# Fitting a nanobody to a stress-response A/B barrel

A glutamine on one of the target's strands hydrogen-bonds to the nanobody's backbone in both CDR1 and CDR2. Near it lie a helix, a patch of hydrophobic side chains and a loop. The target is a stress-response A/B barrel domain-containing protein from Cytophagaceae.

Target sequence: MIFHSVFLQFKSNVSLEQQDHFFSEAKKLAQIPGVQSFQCLQEISPKNPFEFGLIMQFETNTLYQAYTNHPDHIHFVENIWIPSVANFQEIDYTVI

Starting nanobody: AVQLQASGGGFVQPGGSLRLSCAASGFTGPIRGMGWFRQAPGKEREFVSYILTIAGDAYYEDSVKGRFTISRDNSKNTVYLQMNSLRAEDTATYYCAAATRGMADYRNENYNYWGQGTQVTVSS

Predicted complex (target, then binder):
Amino acid sequence: MIFHSVFLQFKSNVSLEQQDHFFSEAKKLAQIPGVQSFQCLQEISPKNPFEFGLIMQFETNTLYQAYTNHPDHIHFVENIWIPSVANFQEIDYTVI
Amino acid sequence: AVQLQASGGGFVQPGGSLRLSCAASGFTGPIRGMGWFRQAPGKEREFVSYILTIAGDAYYEDSVKGRFTISRDNSKNTVYLQMNSLRAEDTATYYCAAATRGMADYRNENYNYWGQGTQVTVSS
Repeated sequence: MIFHSVFLQFKSNVSLEQQDHFFSEAKKLAQIPGVQSFQCLQEISPKNPFEFGLIMQFETNTLYQAYTNHPDHIHFVENIWIPSVANFQEIDYTVI
Repeated sequence: AVQLQASGGGFVQPGGSLRLSCAASGFTGPIRGMGWFRQAPGKEREFVSYILTIAGDAYYEDSVKGRFTISRDNSKNTVYLQMNSLRAEDTATYYCAAATRGMADYRNENYNYWGQGTQVTVSS
């Protein structure tokens, strides 16, 4: 099981309405085959600079690679993510 | 310049309703949450309600649960407090507040921006 996580800060010019739109579009990623347990998250304990997170799981690396190359994921990255995100940290986990 | 403009206060009889609005302007960074606090003469300011601006989760002080509803409209940068079944003890100046760096919760010190307040008076 692969736990794919991305933590982000928005650009300073991204309004609350645009943030709502960002997460509305991000939730569509849950429909890509192989995506499990997709969640959009807001940080509540300000212990780091990344105020939001996207988390999901894949049973196999093959499913994860298919997600990465999926047209809907590419569309999200190019048209939603890049215009909106100032900084991010990606961390992929597996169970110990 | 960051501003929080609270409005919608007034005079109402017990059992009546009011809707408060808090319009935020001049914010260029994230707003983690917005809240309502109130202060009656001679009393300390007390928590009423808060909402996480993106997650949308809402929280209430026990005495207002079921009577007050906080909501948000991010297209207008505005937070509302619908106050129903008003009682004399709800009489206070109501302040809206925003948390941009700290945890948005019940603690007033976590809110770094404050509006000027709007008066709510409940009397027969």

All structures and binding effects described here are computed predictions, not laboratory measurements. Numbering runs sequentially along each chain rather than following an antibody scheme.

That glutamine is target Q42, and its partners are binder R32 and A55. The nanobody's framework also takes part, along the target helix: binder R72 forms a salt bridge with D20, binder N74 touches L16 and hydrogen-bonds to D20, and binder S75 rests against E17. Every mutation is made in the binder, on the current lead, which at first is the starting nanobody.

## CDR3 beside the target loop

Q: Binder M103 lies against target I44 and S45. Is M103Y deleterious to binding?

A: No, it is predicted to be neutral, and the current lead stays. Tyrosine keeps those contacts and also reaches target P46, but covering more of the loop brings no evident benefit.

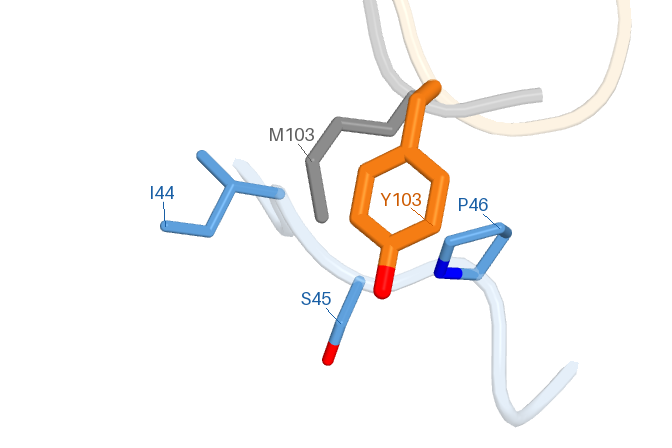
M103Y beside target I44, S45 and P46, with the old side chain in gray, the new one in orange and target residues in blue. Dashes in these pictures mark polar contacts in a single prediction; the description keeps to bonds found in a majority of the models.

## CDR2 and the hydrophobic patch

Q: Binder I54 nestles among target L16, Q19, F23 and F52, while the backbone of binder A55 bonds to target Q42. Would ordering I54V+A55R give me a better binder?

A: No, the prediction is a far worse binder, with no reliable placement on the target. Valine may underfill the patch, or arginine may crowd the strand; this design cannot separate the two.

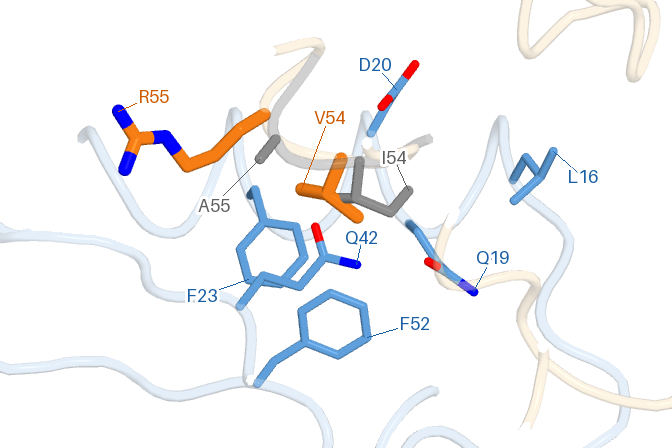
I54V+A55R with target L16, Q19, D20, F23, Q42 and F52.

Q: Could I54R, replacing only the isoleucine in that patch, weaken the interaction?

A: Yes, it is expected to weaken it severely. No convincing complex emerges, plausibly because a long, charged side chain is costly to bury against phenylalanine rings.

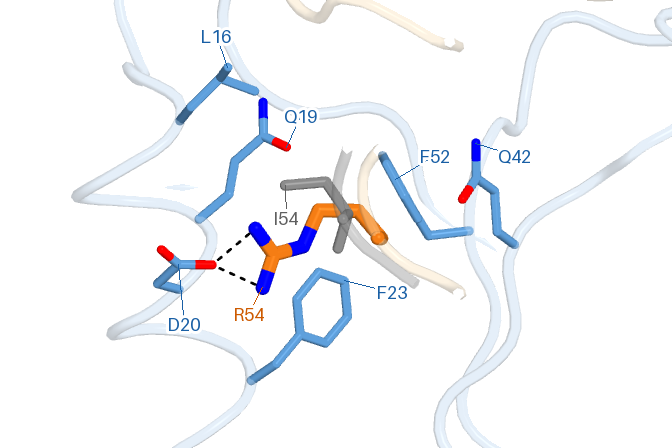
I54R and the target patch around F23 and F52.

Q: Leucine has the same atoms as the isoleucine touching target F23 and F52. Is I54L deleterious to binding?

A: Yes, it is predicted to be highly deleterious, leaving the binding position uncertain. Leucine branches one carbon farther from the backbone, which suggests that shape matters here as well as hydrophobicity.

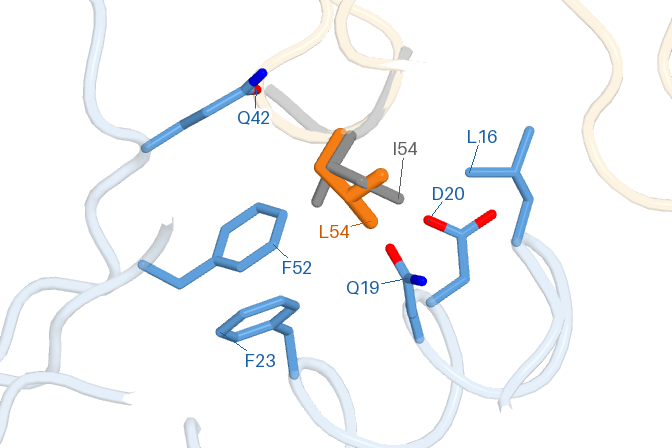
I54L near target L16, Q19, F23 and F52.

## CDR1 between helix and strand

Q: Binder P30 rests on target E51, and binder I31 only grazes target L16. Would ordering P30S+I31M give me a better binder?

A: Yes, a far better one by prediction, and it becomes the current lead. S30 hydrogen-bonds to target E51, M31 still only grazes target L16, and binder F27 now settles against that leucine. A hydroxyl suits a carboxylate partner, and removing proline may let the loop adjust, but neither mutation can take the credit alone.

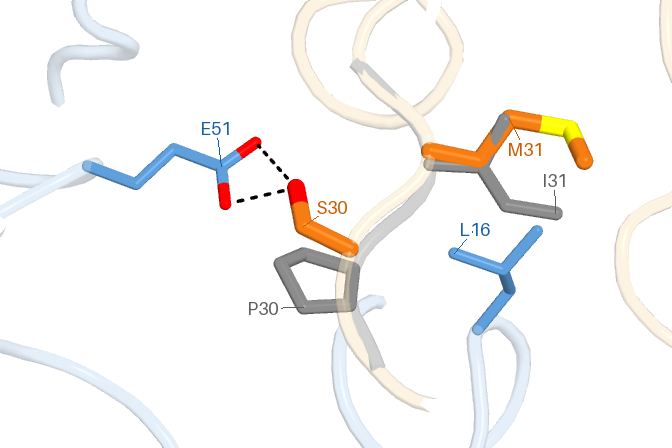
P30S+I31M with target L16 and E51.

## The patch next to target Q42

Q: In the current lead, binder I54 keeps its packing and also makes a backbone hydrogen bond to target Q42. Could I54R weaken the interaction in this setting?

A: Yes, the predicted weakening is large, and no dependable binding arrangement appears. The altered CDR1 apparently cannot compensate for arginine's poor match to the patch.

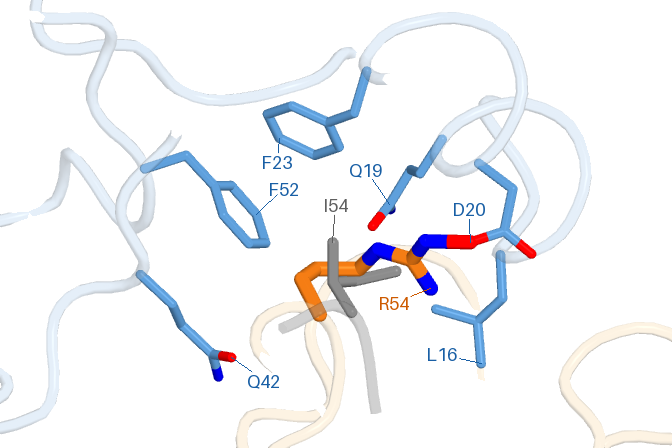
I54R among target residues including F23, Q42 and F52.

Q: I54Q puts an uncharged amide where isoleucine meets target L16, Q19, F23 and F52. Is it deleterious to binding?

A: Yes, strongly so in the prediction, with no trustworthy complex to inspect. Glutamine is polar and lacks isoleucine's compact branching, and either difference could matter.

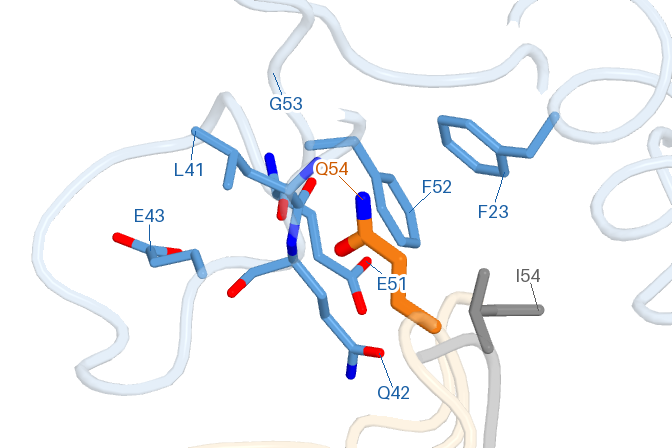
I54Q laid onto the earlier design's pose, near target F23, Q42, E51 and F52.

## CDR1 and the target's glutamates

Q: Binder R32 forms a salt bridge with target E43 and hydrogen-bonds to that residue's backbone. It also touches target P46 and E51, while its own backbone bonds to Q42. Would ordering R32K give me a better binder?

A: No, a worse binder is predicted. Lysine keeps the bond to target Q42 and pairs with E51, but loses the E43 and P46 contacts. Positive charge alone seems unable to replace arginine's broad, hydrogen-bonding guanidinium group.

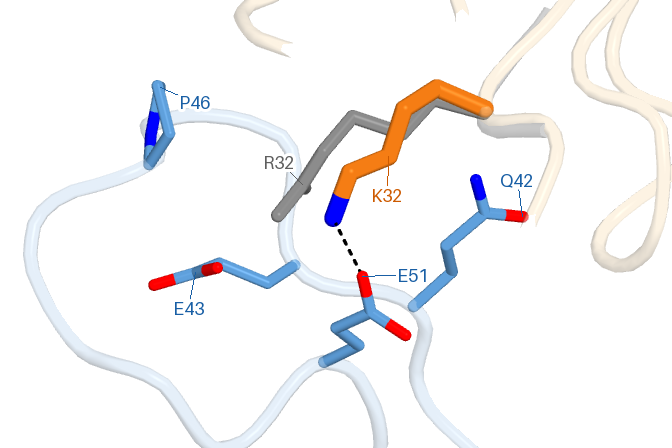
R32K with target Q42, E43, P46 and E51.

## CDR2 along the strand

Q: Binder L52 lightly brushes target Q42 and I44, as binder T53 does target D20 and Q42. Could L52F+T53A weaken the interaction?

A: Yes, it is expected to weaken it. The new phenylalanine presses against target Q42 and I44, and the alanine skims L16 and Q42, but binder M103 loses its contact with target S45. The ring may shift the fit, or the threonine may have supported CDR2; either mutation could be responsible.

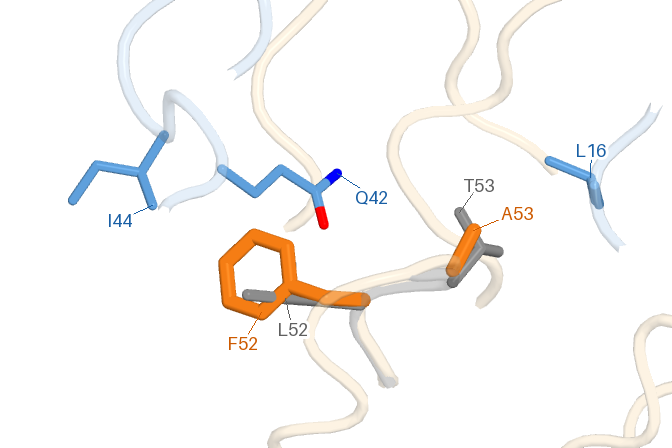
L52F+T53A with target L16, Q42 and I44.

Q: Is L52P, replacing the leucine that brushes target Q42 and I44, deleterious to binding?

A: Yes, the computed penalty is large, and the nanobody has no well-defined placement. Losing such light contacts hardly explains that. Proline restricts the backbone and removes its amide hydrogen, so it may distort CDR2.

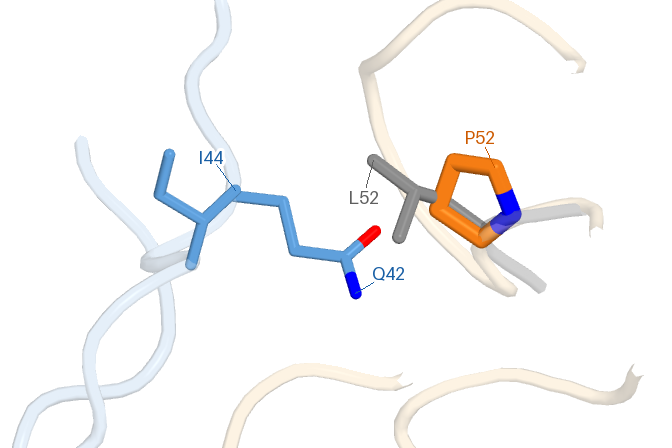
L52P laid onto the earlier design's pose, beside target Q42 and I44.

Q: Binder I54 sits against target L16, Q19, F23 and F52. With P30S+I31M in place, would ordering I54L give me a better binder?

A: No, it is predicted to be far worse, though this time the contacts can be read. Leucine retains target Q19, F23, F52 and the backbone bond to Q42, but trades L16 for D20. Binder A55 also stops packing against target Q42. The different branching probably disturbs both the patch and the neighbouring residue.

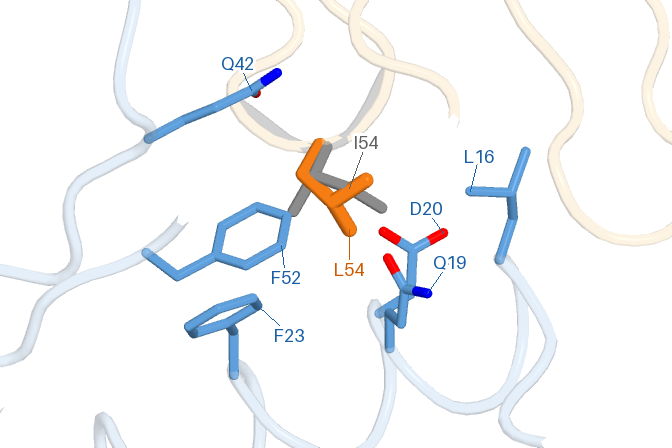
I54L with target L16, Q19, D20, F23, Q42 and F52.

Q: Binder A55 lies against target Q42 and bonds to it through the backbone. Could A55L weaken the interaction?

A: Yes, modelled binding falls sharply, with no credible docked arrangement. A backbone this close to the target may leave room for only a small side chain.

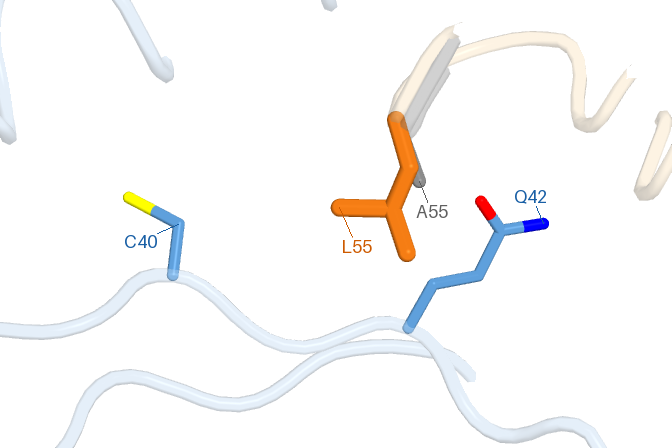
A55L beside target C40 and Q42.

## Across CDR1

Q: Binder F27 leans on target L16. Is F27M deleterious to binding?

A: No, the computed effect is neutral, so the current lead keeps F27. Methionine contacts the same leucine, suggesting that either hydrophobic side chain will serve.

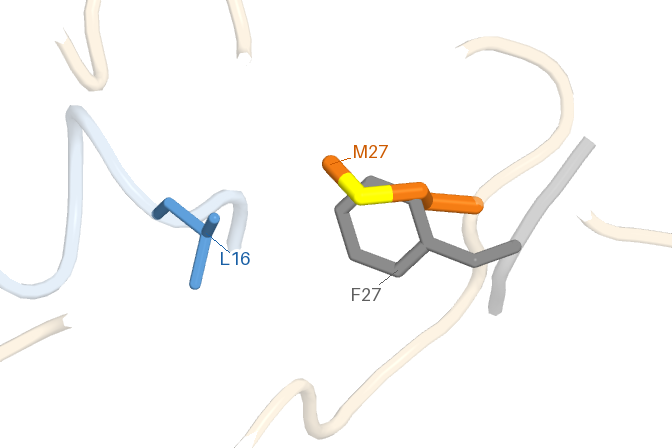
F27M beside target L16.

Q: Binder R32 engages target Q42, E43, P46 and E51. Would ordering R32Q give me a better binder?

A: No, a far worse one is expected, and its position on the target is unresolved. Glutamine can donate hydrogen bonds, but it is shorter and uncharged. Together with the milder loss for lysine, this suggests that charge and geometry both count beside these glutamates.

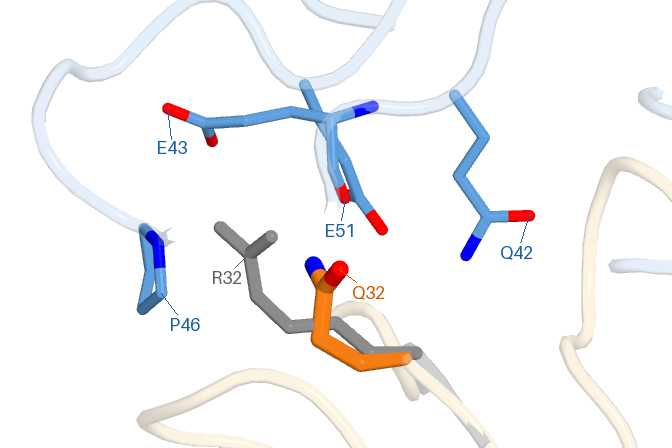
R32Q laid onto the earlier design's pose, with target Q42, E43, P46 and E51.

## CDR3 and its surroundings

Q: Binder T100 has no consistent contact with the target. Could T100E weaken the interaction?

A: Unlikely; it is predicted to strengthen it, and this design becomes the current lead. E100 has no lasting target contact either, but the interface shifts elsewhere. Binder R32 and the backbone of G29 gain hydrogen bonds to target Q19, and R32 now lies against target F52.

Meanwhile, binder F27 leaves target L16, binder S30 loses its bond to target E51, and binder R32 loses its bond to the backbone of target E43. The effect appears indirect, and the contacts do not reveal its cause.

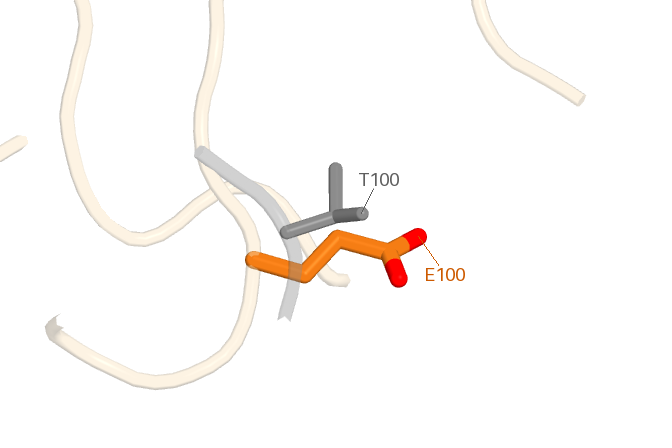
T100E, with no target residue close enough to be drawn.

Q: Binder R101 forms salt bridges with target E43 and E51, rests against P46 and E51, and hydrogen-bonds to the backbone of N48. Is R101T deleterious to binding?

A: Yes, it is predicted to be deleterious. Threonine only skims target P46, and probably lacks the reach and charge to engage the glutamates. The contacts lost with T100E return, while binder R32 gives up target Q19 and F52.

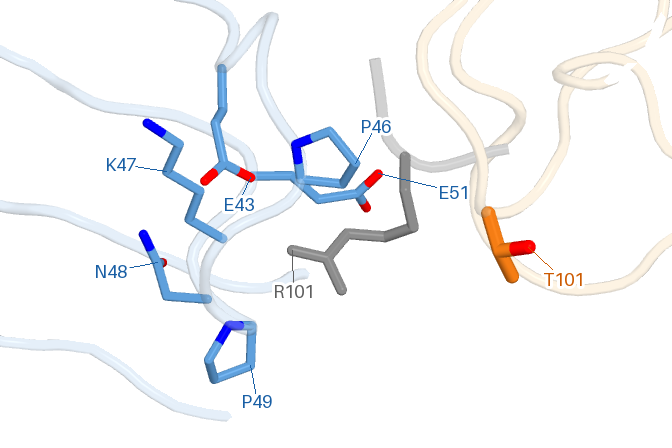
R101T with target E43, P46, K47, N48, P49 and E51.

Q: Binder A104 makes no persistent target contact. Would ordering A104R give me a better binder?

A: Yes, a better binder is predicted, and the mutation joins the current lead. R104 lies along target I44, and their backbones share a hydrogen bond. These gains seem to outweigh the like charge of nearby target K47, so the benefit may come from packing and backbone position more than from charge.

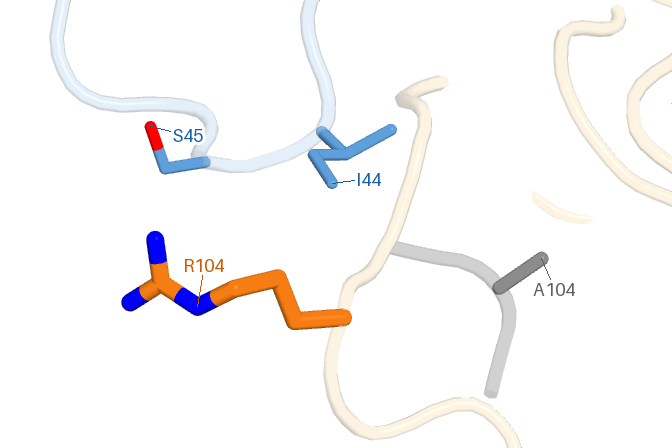
A104R beside target I44 and S45, with the old binder laid onto the new pose.

## What this target wants from a binder

The best design overall carries P30S+I31M+T100E+A104R. It is predicted to bind far better than the starting nanobody, and its interface is modelled with confidence.

Final sequence: AVQLQASGGGFVQPGGSLRLSCAASGFTGSMRGMGWFRQAPGKEREFVSYILTIAGDAYYEDSVKGRFTISRDNSKNTVYLQMNSLRAEDTATYYCAAAERGMRDYRNENYNYWGQGTQVTVSS

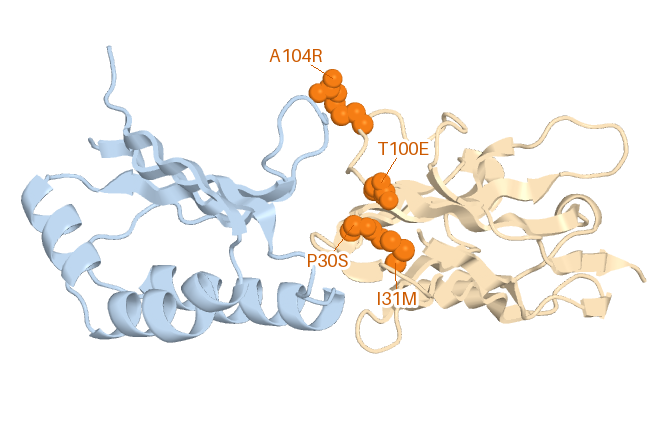
The whole final complex, with the target in pale blue, the binder in pale orange and side chains that differ from the start as orange spheres.

In CDR2, the predictions favor isoleucine at binder position 54, against target F23 and F52, and a small alanine at 55, with both backbones bonded to target Q42. They favor arginine at binder positions 32 and 101, facing the acidic area formed by target E43 and E51. Framework residues R72, N74 and S75 still meet the target helix, although no mutation tests them.

Around that core, the predictions prefer binder S30 and M31 as a pair, glutamate at 100 for a seemingly indirect benefit, and arginine at 104 alongside target I44. Binder positions 27 and 103 each tolerate the one bulky alternative tried.

They argue against replacing binder I54, even with leucine, and against bulk at 55, proline at 52, the L52F+T53A pair, or giving up the arginine at 32 or 101.